# Designing a minibinder for a bacterial EthD domain-containing protein

The target is a bacterial EthD domain-containing protein.

Target sequence: MSKKIKLVALLKSKPGMTREEFKKRWVDQHALMPAKWKNIKGYTINIAIDEYQEIKGDLPYNGTAELYWDSLAEMQEDFATDEAKLAGADADEFTILRDHVYTEEFIIKPLK

Starting binder: GFASARGLPVETKKRILAREAEKLVQRVHSGELTQAEARRRAERDAEEMKREAGLPDDDADAVVKMHFAV

Every structure and outcome here is computed rather than measured, so effects on binding are plausible predictions at best.

## Candidate 1

Q: What does R39K, in the binder's second helix, do?

A: It ranks lower than the starting design. R39 rests against target A89 and forms a salt bridge with target D92, whereas the lysine version cannot be placed confidently. The charge is unchanged, so arginine's reach or its broad hydrogen-bonding tip probably matters.

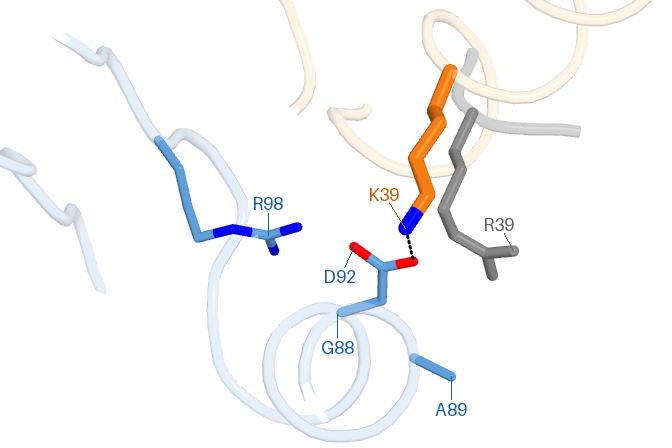
R39K near target G88, A89, D92 and R98, with the old side chain gray, the new one orange and target residues blue. These views use one predicted model apiece and draw its polar contacts as dashes; some don't hold up in repeat predictions, and the text doesn't count them.

## Candidate 2

Q: How does the binder fare with V10P in helix 1 and Q35P in helix 2?

A: The pair ranks higher and becomes the best design so far. Position 10 has no lasting target contact either way. Q35 lies against target R98 and hydrogen-bonds to its backbone, while P35 lays its nonpolar ring on target I96. Binder V28 gains contact with target L97, and binder V70 meets target W37 but loses a backbone hydrogen bond to target H30. Neither proline can be credited alone.

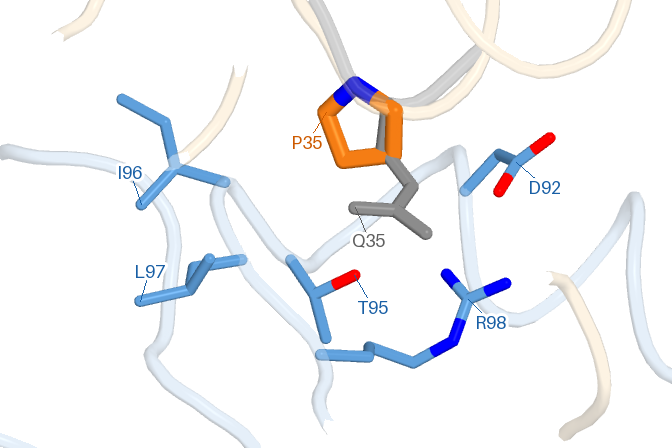
Q35P beside target I96, L97 and R98.

## Candidate 3

Q: What follows from H29K in helix 1 together with P35N?

A: This candidate ranks far lower. Binder H29 touches target L97 and D99, hydrogen-bonding to the latter, and P35 sits on target I96. With both rings replaced by flexible polar side chains, no reliable binding arrangement emerges.

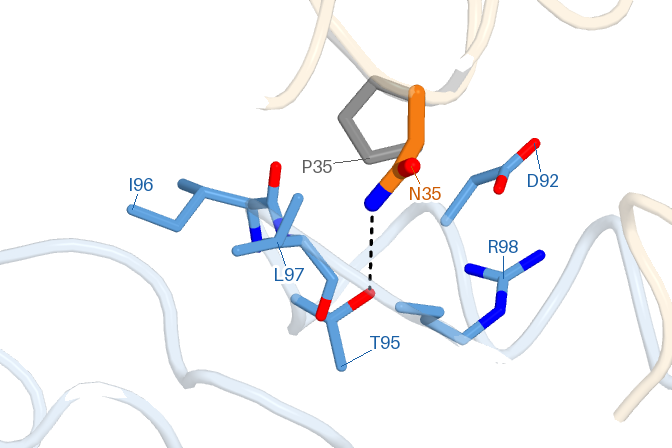
P35N beside target I96, L97 and R98.

## Candidate 4

Q: What if the binder's terminal loop carries A69H and V70L?

A: It ranks far lower. A69 contacts target F79, V70 contacts target W37 and L67, and their backbone hydrogen-bonds to the target strand bearing R98 and H100. The candidate's placement becomes uncertain, perhaps because larger side chains crowd this close approach.

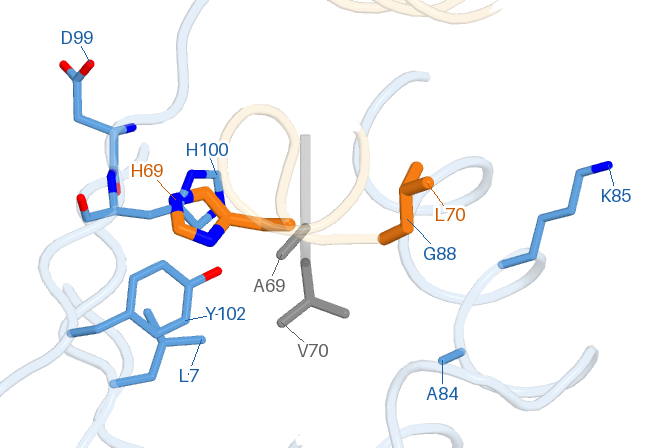
A69H and V70L overlaid on the earlier design's pose, near target L7, A84, H100 and Y102.

## Candidate 5

Q: How do V28T in helix 1 and E43D in helix 2 compare with the best design so far?

A: Together they rank lower. V28 packs against target L97, but the more polar threonine only grazes I96 and L97. Shortening E43 removes its faint contact with target K85. Poorer nonpolar packing is a plausible cause, though the mutations are not separated.

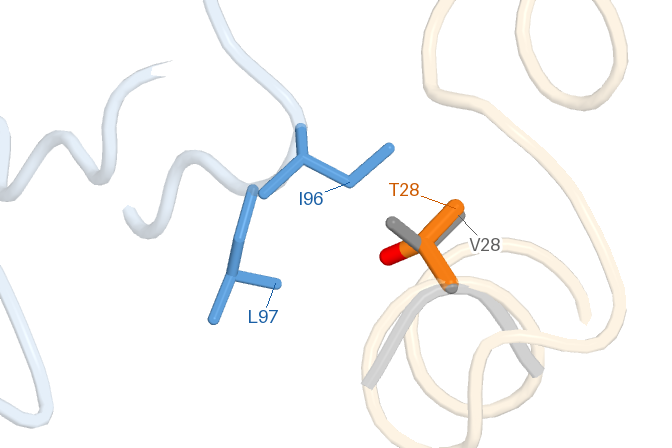
V28T with target I96 and L97.

## Candidate 6

Q: What happens when V28I accompanies A69E?

A: The result ranks far lower, with no dependable pose. Isoleucine enlarges the side chain facing target L97, while glutamate brings bulk and charge to where alanine meets target F79. Burying that charge may be costly, but either mutation could contribute.

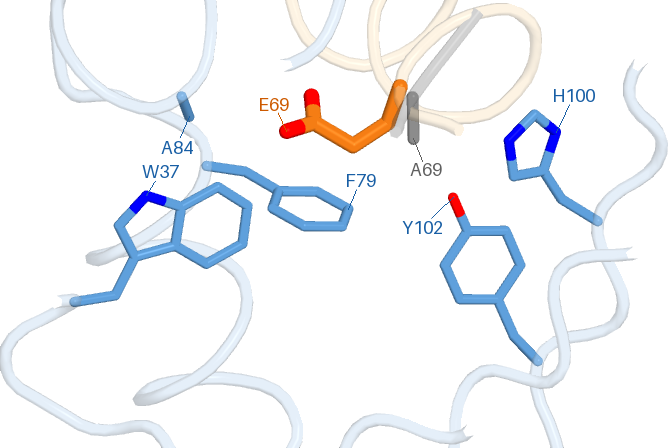
A69E superimposed on the earlier design's pose, among target W37, F79, H100 and Y102.

## Candidate 7

Q: Where do K65R and M66Q, both in helix 3, leave the design?

A: They leave it ranking far lower. K65 lies on target F79 and hydrogen-bonds to its backbone. M66 packs against target Y102 and bonds to it through its own backbone. The mutations keep the charge at 65 and make 66 polar, and the binder has no clear predicted position.

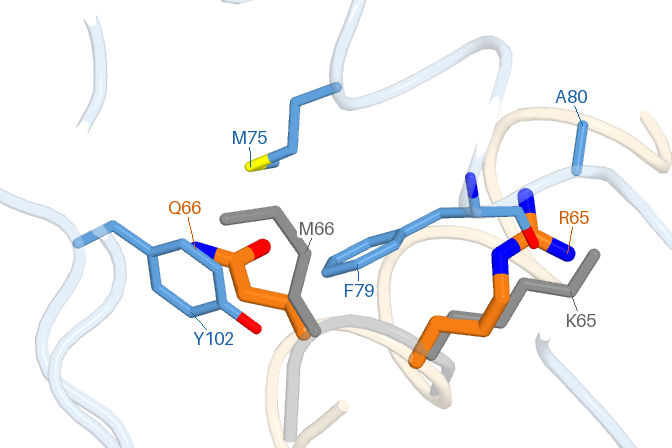
K65R and M66Q laid onto the earlier design's pose, near target M75, F79, A80 and Y102.

## Candidate 8

Q: What does M66K do alone?

A: It ranks far lower. Methionine's contact with target Y102 gives way to a complex that cannot be modelled with confidence. Lysine is similarly long and flexible, which suggests that its charge suits this aromatic surface poorly.

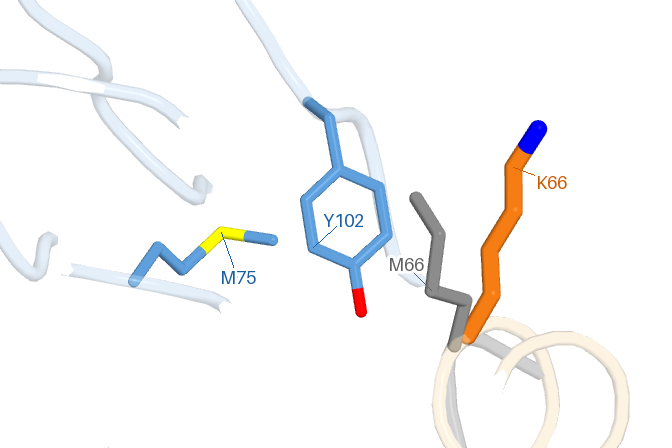
M66K overlaid on the earlier design's pose, beside target M75 and Y102.

## Candidate 9

Q: What comes of R41E in helix 2 plus K65Y?

A: This candidate ranks higher, and both mutations are kept. Position 41 makes no regular target contact before or after. Y65 loses lysine's hydrogen bond to target F79, but packs against Q76 and F79 and makes a backbone hydrogen bond to target Y102. Binder V70 loses contact with target L67. The aromatic ring may suit the target helix, although R41E could also help.

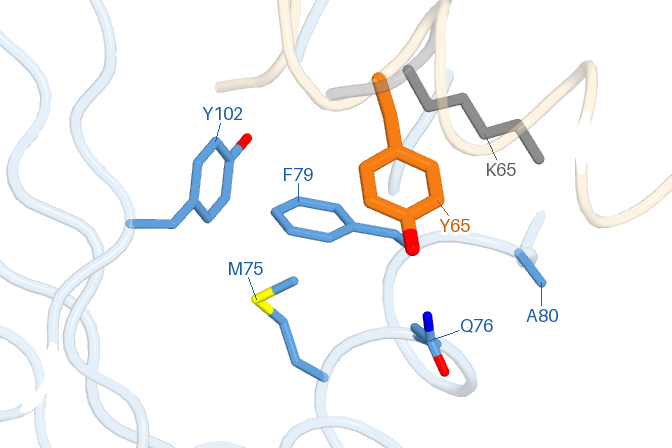
K65Y with target Q76, F79 and Y102.

## Candidate 10

Q: How does H29K fare by itself?

A: The design ranks lower. K29 still touches target L97 and replaces histidine's hydrogen bond to target D99 with a salt bridge. However, binder V28 leaves L97, and binder Y65 trades target Q76 for A80. The new charge pair apparently does not make up for histidine's fit.

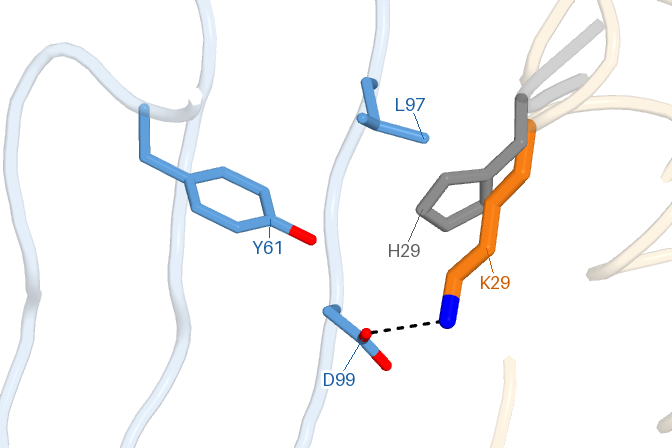
H29K near target Y61, L97 and D99.

## Candidate 11

Q: What is the effect of F68H, at the end of helix 3, with A69I?

A: The pair ranks far lower, and no convincing complex forms. Beforehand, both positions make backbone hydrogen bonds to target R98, and A69 also bonds to target H100. Branched isoleucine may not fit alanine's place against target F79, though losing phenylalanine could matter too.

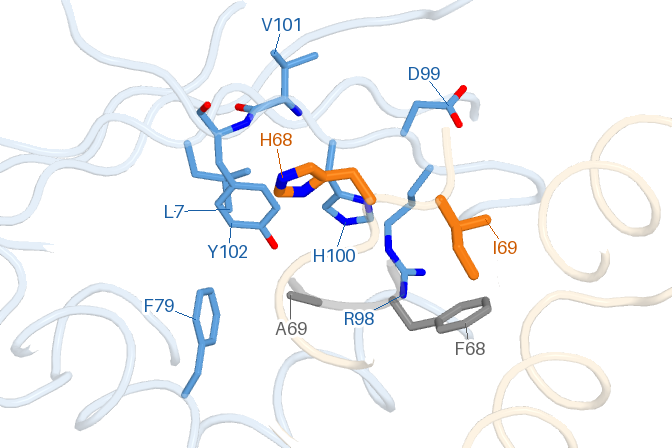
F68H and A69I placed on the earlier design's pose, near target F79, R98, H100 and Y102.

## Candidate 12

Q: What does H67F in helix 3 change?

A: It ranks far higher and is carried forward. Both residues make the same backbone hydrogen bond to target H100, so local contacts do not explain the gain. Elsewhere, binder D58 and D61 reach target A80, and D61 forms a salt bridge with target K85. Binder V28, Y65 and A69 lose their links to target L97, Q76 and R98, respectively. Phenylalanine may act indirectly, by altering how helix 3 sits.

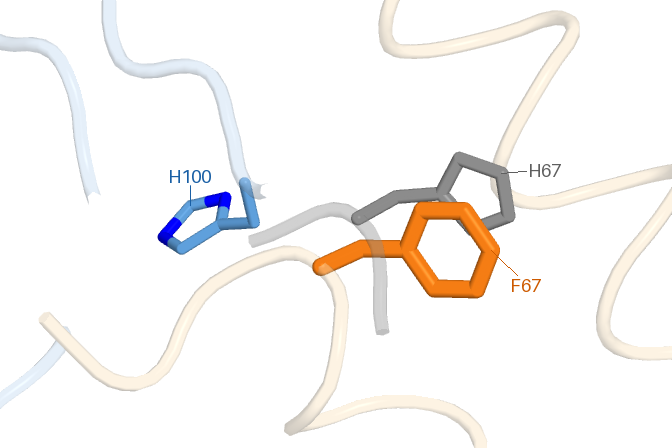
H67F beside target H100.

## Candidate 13

Q: What about A36V in helix 2 with D61G in helix 3?

A: These rank far lower than the best design so far. V36 keeps alanine's contact with target D92, but G61 gives up both target A80 and the salt bridge to target K85. Binder D58, A62 and Y65 also lose packing. Glycine removes a charge and tends to loosen helices, making it the likelier cause.

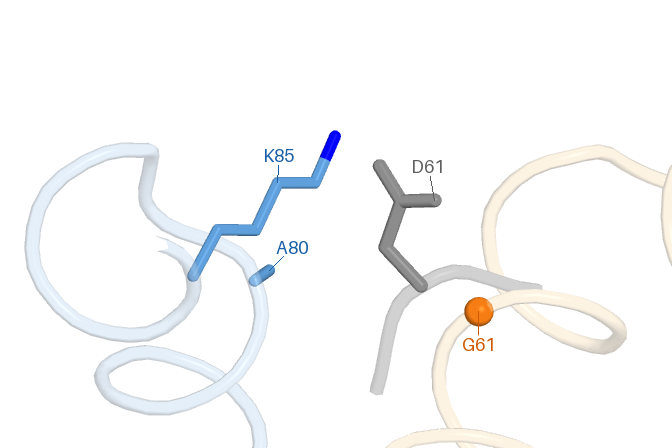
D61G with target A80 and K85.

## Candidate 14

Q: How does the design respond to E43K and A69S?

A: It ranks far lower. K43 loses glutamate's glancing contact with target K85. S69 stays on target F79 and exchanges a backbone hydrogen bond with target G88 for bonds to R98, H100 and Y102. Meanwhile, binder F68 loses its bond to target R98, and binder R39 approaches that like-charged residue. Repulsion or the cost of burying a hydroxyl may outweigh the new bonds.

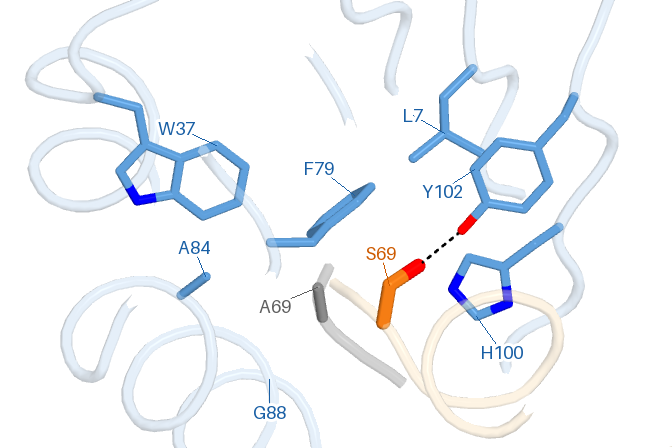
A69S among target F79, G88, H100 and Y102.

## Candidate 15

Q: What results from combining R39L and M66E?

A: The combination ranks far lower, with its docking unresolved. Leucine cannot reproduce R39's salt bridge to target D92, and glutamate puts a charge where M66 nestles against target M75, F79 and Y102. Both look like chemical mismatches.

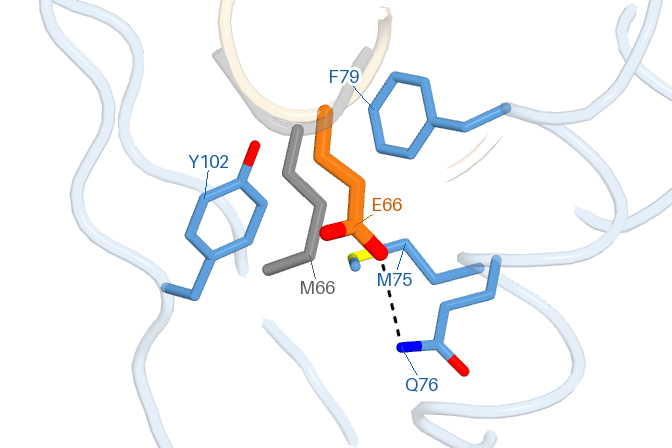
M66E near target M75, Q76, F79 and Y102.

## Candidate 16

Q: Where does a binder with F68Y and V70D rank?

A: Far lower. F68's backbone hydrogen bond to target R98 disappears. So do V70's packing against target P34, W37 and L67 and its backbone bonds to R98 and H100. Both new residues merely brush the target, possibly because aspartate is ill suited to valine's nonpolar pocket.

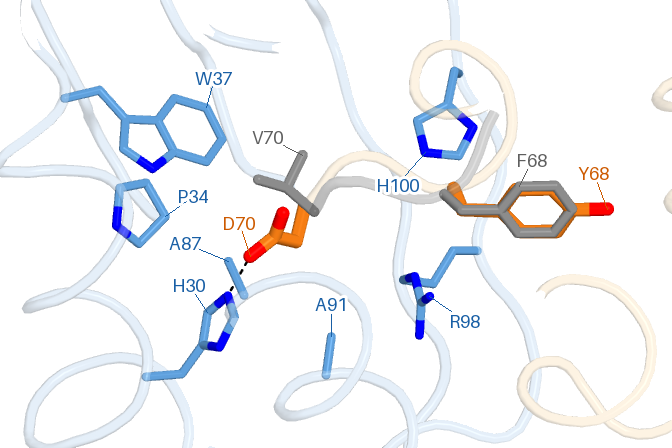
F68Y and V70D with target P34, W37, R98 and H100.

## Candidate 17

Q: What do D61L and M66I do together?

A: They rank lower. L61 touches target A80 and K85 but cannot form the salt bridge. I66 keeps its contacts with target Y102 but no longer reaches M75 or F79. Nonpolar character alone seems insufficient, though the two effects cannot be separated.

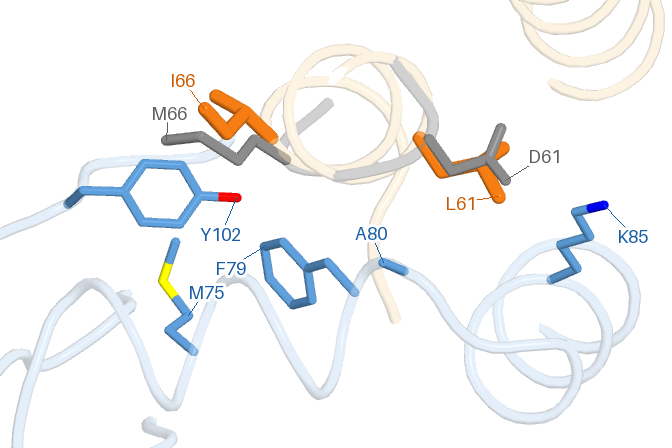
D61L and M66I near target M75, F79, A80, K85 and Y102.

## The resulting design and what the target wants

The best design overall is candidate 12, carrying V10P, Q35P, R41E, K65Y and H67F. It ranks far higher than the start, and its interface is confidently predicted.

Final binder: GFASARGLPPETKKRILAREAEKLVQRVHSGELTPAEARREAERDAEEMKREAGLPDDDADAVVYMFFAV

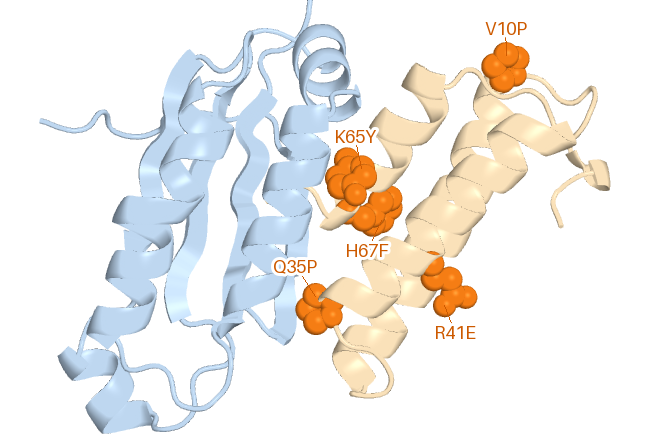
The final complex, with the target pale blue, the binder pale orange and side chains that differ from the start as orange spheres.

The predictions favor a binder whose residues 66 to 70 offer backbone hydrogen bonds to the target strand at R98, H100 and Y102. They favor long, nonpolar methionine at 66 against target M75, F79 and Y102, and phenylalanine at 67 for apparently indirect reasons. Small alanine at 69 and nonpolar valine at 70 also appear preferred, although both are changed only in pairs.

Along the binder's helices, the predictions favor histidine at 29 facing target D99 and arginine at 39 facing target D92. Paired mutations further point to proline at 35 on target I96, an acidic residue at 61 beside target K85, and tyrosine at 65 on target F79.

The changes to avoid, on these predictions, are lysine at binder 29 or 39, glycine at 61, charge at 66 or 70, and added bulk or polarity at 69.